# Shaping a nanobody against a ribonuclease P protein

The ribonuclease P protein component from Candidatus Uhrbacteria poses a problem of mixed chemistry. The site offers aromatic rings on a helix and a strand, with charged side chains among them and a polar loop nearby. A binder has to cover the greasy surfaces while compensating the polar groups that it shields from water.

Target sequence: MLSAENRLRKKKDFEILFAKGKNVFDTLYGVRFRKNMLPVSRFAFVVGTKVSKSAVVRNRIRRRLREIIRHRIFSLESGYDVAFIARVEAKNASFHVLEERMDALLKKTPFLKKDV

Starting nanobody (VHH): EVQLLESGGGLVQAGDSLRLSCAASGRTFSLEAMGWFRQAPGKEREFVAAIDWSDGSTYYADSVKGRFTISRDNAKNTVYLQMNSLKPEDTAIYYCAAMIFLLDGWYVNPVYYDYWGQGTQVTVSS

Here is the predicted structure of the unmutated complex.
């Protein structure tokens, strides 16, 4: 589970992220991201009713995305607000496919650390 | 990337009809909705209509309901705005817009649209 300081929660912060942030995306996900003025990165995980009308299914997908990012938190730069947005194809993807595609997508972002 | 190109604008008289077109090109497989906004001189850009790419659901601003119809041609990646019973108040630059992520209620807010056309002028003389 991500710590509270790493959660992007406020509606106003979300709107700024969409108004001024940059995108990378593929058929499973979108990633919207923007530099913030904080010592930490904050993450949101968005699954809309287009992906599933079942709240149980949407919550399961959100949990899987959170877990994927939690395992990678030390590989990500601090100081970014980020939204991960599921697309319809994420509904039926295996956990392994979700991980592989997320790793590929993160390589296109400035907040994946280049070295460790 | 997605490019949007509007066409069909012009000068007409009150009561006339116009049909606007917006052709999408590039990575269009990623789009979940397309829509129309308009901006009159001295006013903020306002929502006109949107269409969900997957299920064909349509959404309209109250000011245009019953007069305007949004539709799409899936094979051509094109949306249309049929504007009937035009009024001088409809005079504006009309912008086509597209969004990658359609979420509930987000279609009215221009902040959630990722791609924009250059706009086409519609002028309705009294």
């Amino acid at each position: 589970m991500l710590s509270a300081e790493n959660r992007l929660r406020k509606k106003k912060d979300f709107e700024i992220l969409f108004a001024k942030g940059k995108n990378v995306f593929d058929t499973l996900y979108g990633v919207r991201f923007r530099k913030n003025m904080l010592p930490v990165s904050r993450f949101a995980f968005v699954v809309g009713t287009k992906v599933s009308k079942s709240a149980v299914v949407r919550n399961r997908i959100r949990r899987r995305l959170r877990e994927i990012i939690r395992h990678r938190i030390f590989s990500l730069e601090s100081g970014y607000d980020v939204a991960f947005i599921a697309r319809v194809e994420a509904k039926n993807a295996s956990f392994h496919v979700l991980e592989e595609r997320m790793d590929a997508l993160l390589k296109k972002t400035p907040f994946l650390k280049k070295d460790v | 990337e997605v490019q949007l190109l509007e066409s069909g604008g012009g000068l007409v008289q009150a009561g006339d009809s116009l049909r606007l077109s917006c052709a999408a090109s590039g990575r269009t497989f990623s789009l979940e909705a397309m829509g129309w906004f308009r901006q009159a001189p001295g006013k903020e850009r306002e929502f006109v209509a949107a269409i969900d790419w997957s299920d064909g659901s349509t959404y309209y601003a109250d000011s245009v309901k019953g007069r305007f119809t949004i539709s799409r041609d899936n094979a051509k990646n094109t949306v249309y705005l049929q504007m009937n019973s035009l009024k001088p108040e409809d005079t504006a630059i009309y912008y086509c817009a597209a969004m990658i992520f359609l979420l509930d209620g987000w279609y009215v807010n221009p902040v959630y649209y990722d791609y924009w056309g250059q706009g086409t002028q519609v002028t309705v003389s009294s």

Numbering is sequential along each chain and follows no antibody scheme. All structures and binding outcomes here are computational estimates, and none has been measured. Each variant is built on the best design so far, called the template, and compared with it.

## 1. L102F and W106R

In the binder's CDR3, Leu102 grazes target Lys50 and Trp106 rests on target Phe18. Set against the starting design, this variant is a stronger predicted binder, and it becomes the template. Phe102 lies against Lys50, while Arg106 meets target Phe14. Fuller coverage of the lysine may help, but neither swap is tested alone.

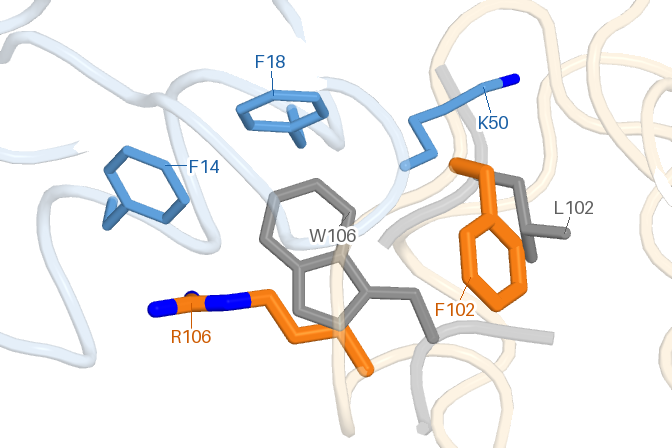
W106R and L102F near target Phe14, Phe18 and Lys50, with old side chains gray, new ones orange and target residues blue. Only one of the repeated predictions is pictured each time, with dashes for its possible hydrogen bonds; the text follows the consensus of the predictions, so the two can differ.

## 2. F101I and F102I

Binder Phe101 contacts target Phe25, Gly30 and Ile85, and binder Phe102 covers target Lys50. Given both swaps, predicted binding drops, so the template stands. Ile101 trades Phe25 for target Arg87, while Ile102 still reaches Lys50. The lost contact between rings is a plausible cost.

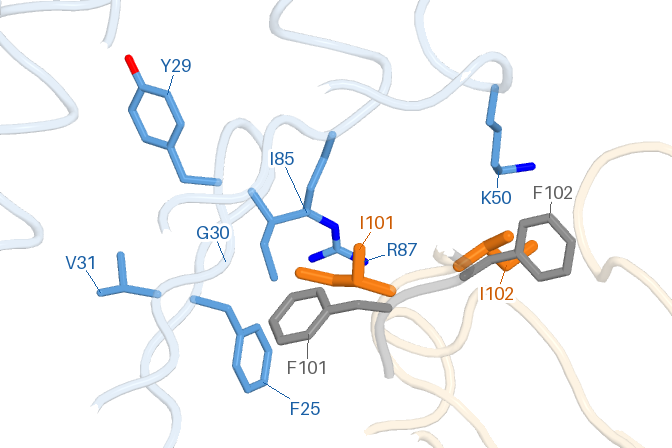
F101I and F102I with target Phe25, Gly30, Lys50, Ile85 and Arg87.

## 3. F101T

This swap changes only binder Phe101, the ring against target Phe25, Gly30 and Ile85. As modeled, it appears to impair binding severely and is discarded. Of those partners, Thr101 keeps only Ile85. A short, polar side chain probably leaves much of this hydrophobic strand surface uncovered.

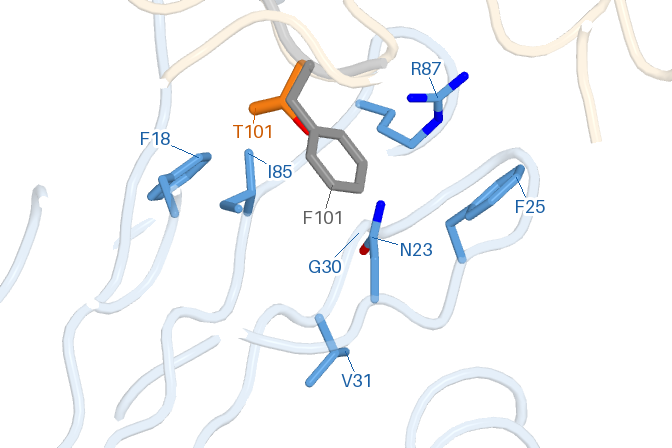
F101T facing target Phe25, Gly30 and Ile85.

## 4. D52Y

In the template, Asp52 of CDR2 only brushes target Lys50. The D52Y variant's predicted binding outperforms the template's, and the swap is kept. Tyr52 settles against Lys50, which also gains a hydrogen bond from binder Ser57. The ring may support the lysine's hydrocarbon stem while leaving its charged tip available to polar partners.

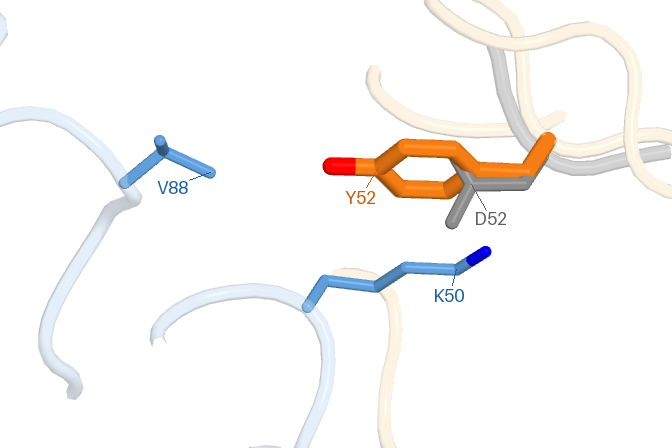
D52Y beside target Lys50 and Val88.

## 5. N109R and Y112M

Binder Asn109 hydrogen-bonds to target Glu15, and binder Tyr112 sits against Phe14 and Phe18 on the same target helix. The double variant is a much weaker predicted binder and is set aside. Arg109 forms a salt bridge with Glu15 but approaches target Lys11, and Met112 loses Phe14. Charge repulsion, reduced aromatic packing or both could outweigh the new bridge.

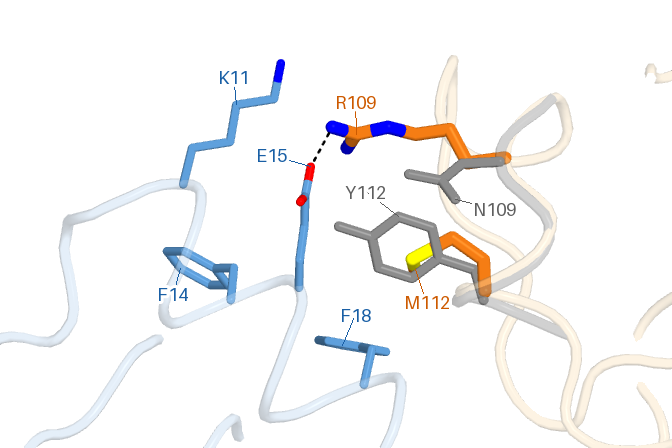
Y112M and N109R with target Lys11, Phe14, Glu15 and Phe18.

## 6. Y112W

Binder Tyr112, which spans target Phe14 and Phe18, becomes a larger aromatic. Computed binding drops sharply, and tyrosine stays. Trp112 touches both rings and adds target Glu15, while binder Glu32 loses its packing against target Arg87. These contacts do not readily explain so large a loss.

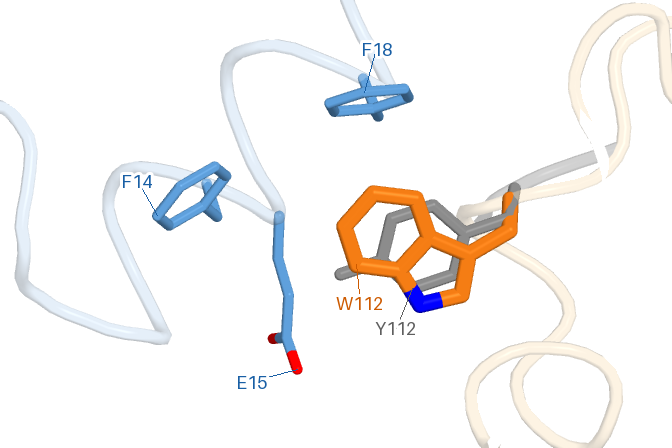
Y112W against target Phe14, Glu15 and Phe18.

## 7. D104L

Binder Asp104 nestles against target Gly48 and Thr49, hydrogen-bonding to the threonine's backbone and side chain. Modeling D104L suggests greatly impaired binding, so the template is unchanged. Leu104 hardly reaches Thr49. Although similar in size to aspartate, its side chain cannot accept hydrogen bonds, which probably loosens the hold on this loop.

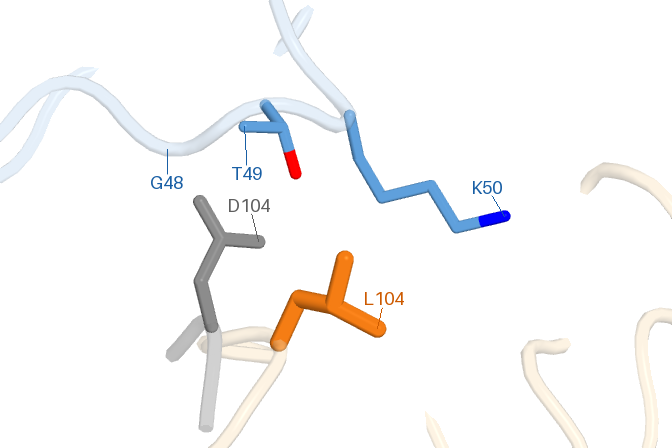
D104L at target Gly48, Thr49 and Lys50.

## 8. S30N, S54R and I100P

Binder Ser30 and Ile100 both touch target Phe25, and Ser30 makes a backbone hydrogen bond to target Arg87. Binder Ser54 has no lasting partner. The triple variant is predicted to outperform the template, and all three swaps carry forward.

Asn30 and Pro100 keep the Phe25 contact, though the bond to Arg87 goes. Arg54 lies on target Val88 and forms a salt bridge with target Glu89, while binder Phe101 and Asp114 pick up target Asn23. The added contacts or a proline-stiffened CDR3 could be responsible.

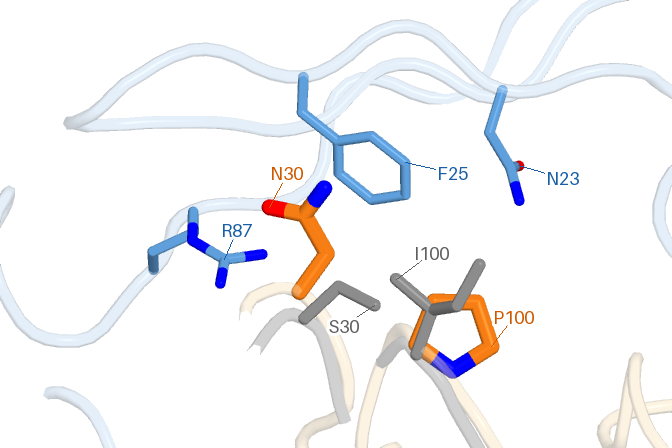
I100P and S30N near target Asn23, Phe25 and Arg87.

## 9. D114Q

Binder Asp114 has a hydrogen bond to target Asn23 and a salt bridge to target Arg32. The D114Q variant is an equivalent binder by prediction, and the template keeps aspartate. Gln114 hydrogen-bonds to both partners, suggesting that a neutral polar group is enough here.

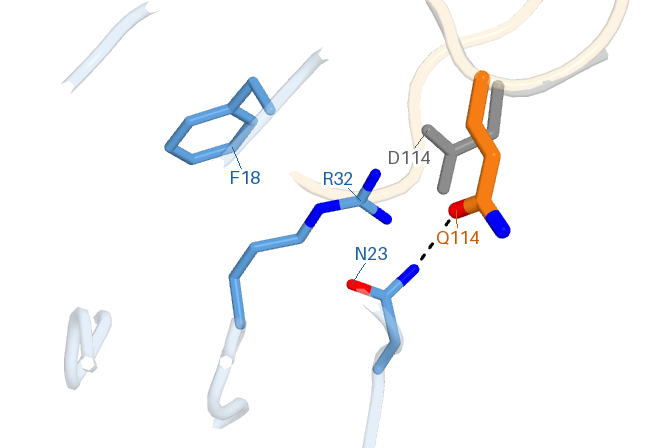
D114Q with target Asn23 and Arg32.

## 10. F102E

An acid replaces binder Phe102, the ring lying along target Lys50. Predicted binding falls, and the swap is dropped. Glu102 touches Lys50 and target Gly48 but forms no salt bridge. It may pay for shedding water without gaining a charge pair in return.

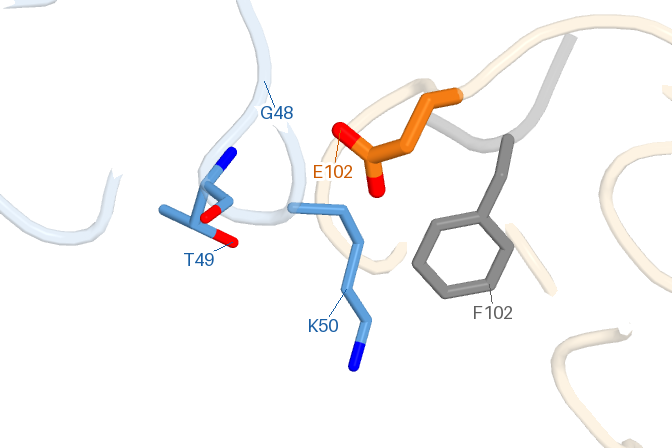
F102E beside target Gly48, Thr49 and Lys50.

## 11. F101E

Binder Phe101 now contacts target Asn23, Phe25, Gly30 and Ile85. In the model, F101E appears to weaken binding drastically, so phenylalanine remains. No reliable bound arrangement emerges, leaving the new contacts unknown. A charge on this largely nonpolar patch is probably costly, in keeping with the threonine result.

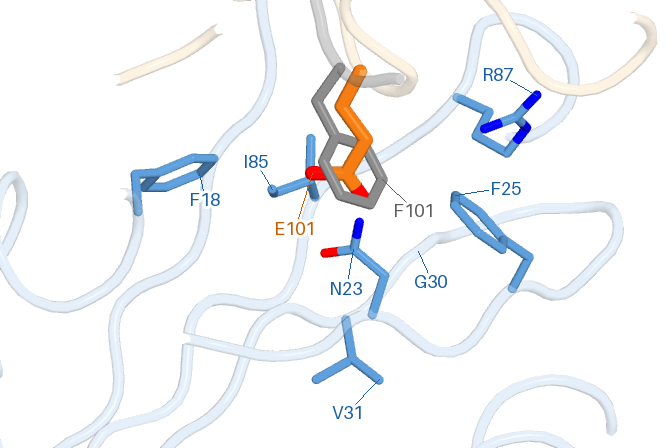
F101E laid onto the template's pose, near target Asn23, Phe25, Gly30 and Ile85.

## 12. D104W

A bulky ring replaces binder Asp104, the hydrogen-bonding partner of target Thr49. The variant's computed binding underperforms the template's, and it is not kept. Trp104 only skims Thr49, and binder Asn109 and Val111 lose target Glu15. As with leucine, the missing hydrogen bonds are a likely cause.

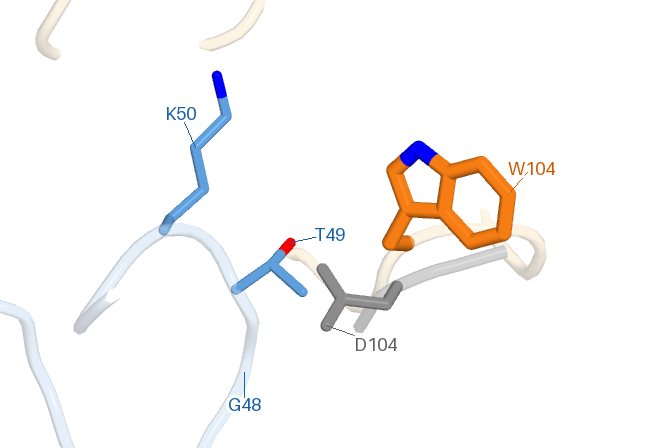
D104W next to target Gly48, Thr49 and Lys50.

## 13. E32D, R54T and R106I

Binder Glu32 and Arg54 form salt bridges with target Arg87 and Glu89, respectively, and binder Arg106 leans on target Phe14. This variant is a weaker predicted binder than the template, which stands. None of the new residues holds a steady target contact. Shorter side chains may fail to span the gaps, but the loss cannot be assigned to one swap.

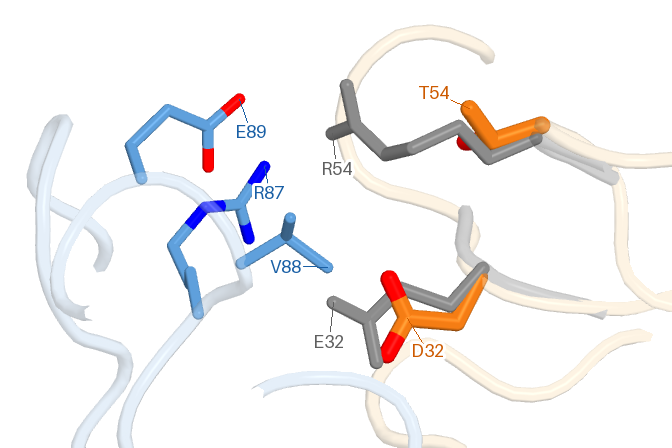
R54T and E32D with target Arg87, Val88 and Glu89.

## 14. R106M

Binder Arg106, against target Phe14, is now changed alone. Given R106M, expected binding stays level, and arginine is retained. Met106 makes only glancing contact with Phe14, so neither close packing nor positive charge seems essential at this position.

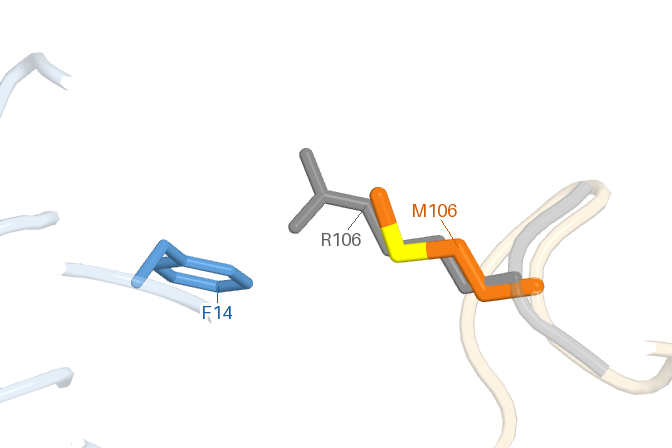
R106M beside target Phe14.

## 15. S57G, R106K and Y112E

Binder Ser57 hydrogen-bonds to target Lys50, while binder Arg106 and Tyr112 share target Phe14, the tyrosine also covering target Phe18. Modeled together, the swaps appear to impair binding severely and are discarded. The complex cannot be placed with confidence. Putting a carboxylate against two phenylalanines is a reasonable suspect, although the other swaps may contribute.

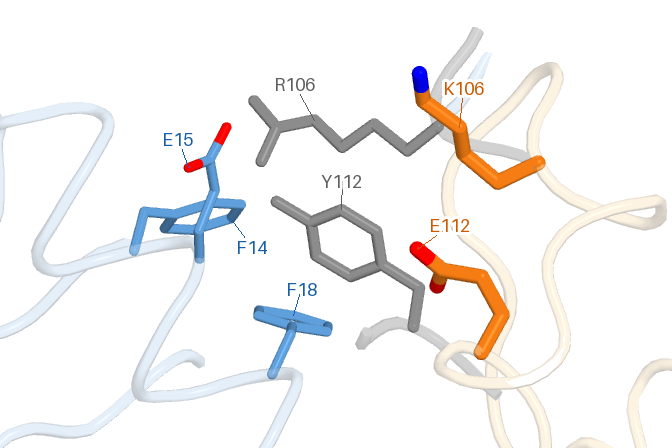
Y112E and R106K with target Phe14, Glu15 and Phe18.

## 16. R54S

This swap returns binder Arg54, which contacts target Val88 and Glu89, to serine. Predicted binding parallels that of the template, which is kept. Ser54 has no steady partner, so the salt bridge seems dispensable. The gain in variant 8 therefore probably owes more to S30N, I100P or both.

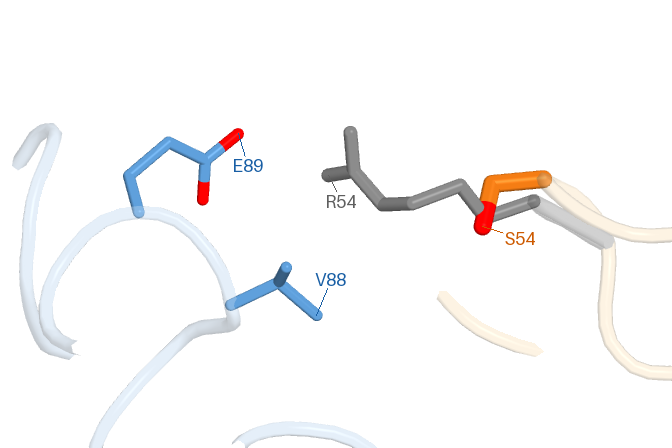
R54S near target Val88 and Glu89.

## 17. D104R

A long, positive side chain replaces binder Asp104 at target Gly48 and Thr49. The variant is a far weaker predicted binder and is not adopted. Arg104 scarcely meets Thr49, and binder Asn109 loses its bond to target Glu15. Like leucine and tryptophan, arginine fails to reproduce the hydrogen bonds to Thr49, suggesting that this loop needs a compact acceptor.

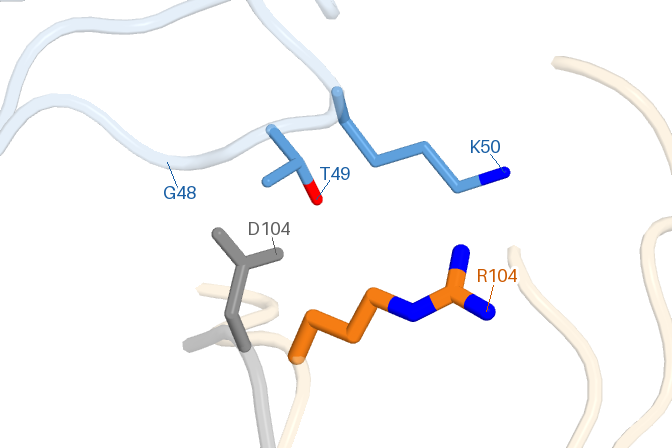
D104R at target Gly48, Thr49 and Lys50.

## What this target wants from a binder

The best design is variant 8, which carries S30N, D52Y, S54R, I100P, L102F and W106R. It is predicted to bind far better than the starting nanobody, and its interface is modeled with confidence.

Final sequence: EVQLLESGGGLVQAGDSLRLSCAASGRTFNLEAMGWFRQAPGKEREFVAAIYWRDGSTYYADSVKGRFTISRDNAKNTVYLQMNSLKPEDTAIYYCAAMPFFLDGRYVNPVYYDYWGQGTQVTVSS

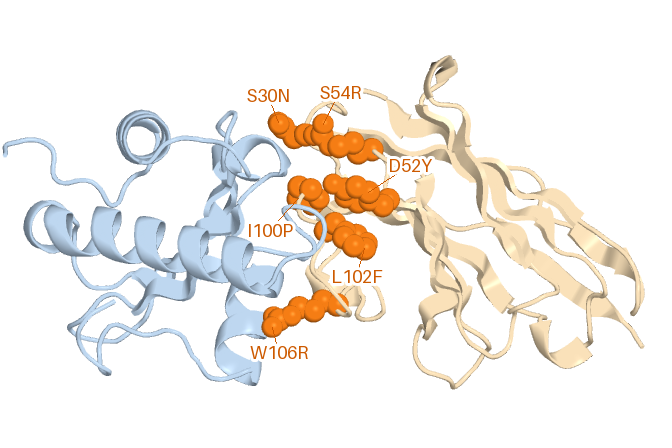
The final complex, with the target pale blue, the binder pale orange and side chains that differ from the start as orange spheres.

The predictions favor three anchors in the binder's CDR3: Phe101 on the strand patch of target Phe25, Gly30 and Ile85; Asp104 hydrogen-bonded to target Thr49; and Tyr112 across target Phe14 and Phe18. Around target Lys50 they favor rings at binder positions 52 and 102. In the final model, binder Asp55 adds a salt bridge to that lysine, and binder Ser57 and Tyr59 add hydrogen bonds. Binder Asn30 and Pro100 are best kept together against target Phe25.

The binder has more freedom at positions 54, 106 and 114, where serine, methionine and glutamine, respectively, each leave predicted binding about level. The predictions argue against small or charged residues at 101, an acid at 102, greasy or positive residues at 104, replacing Tyr112 even with a larger ring, and shortening 32, 54 and 106 together. Overall, they favor well-fitted rings and well-placed hydrogen bonds over extra salt bridges.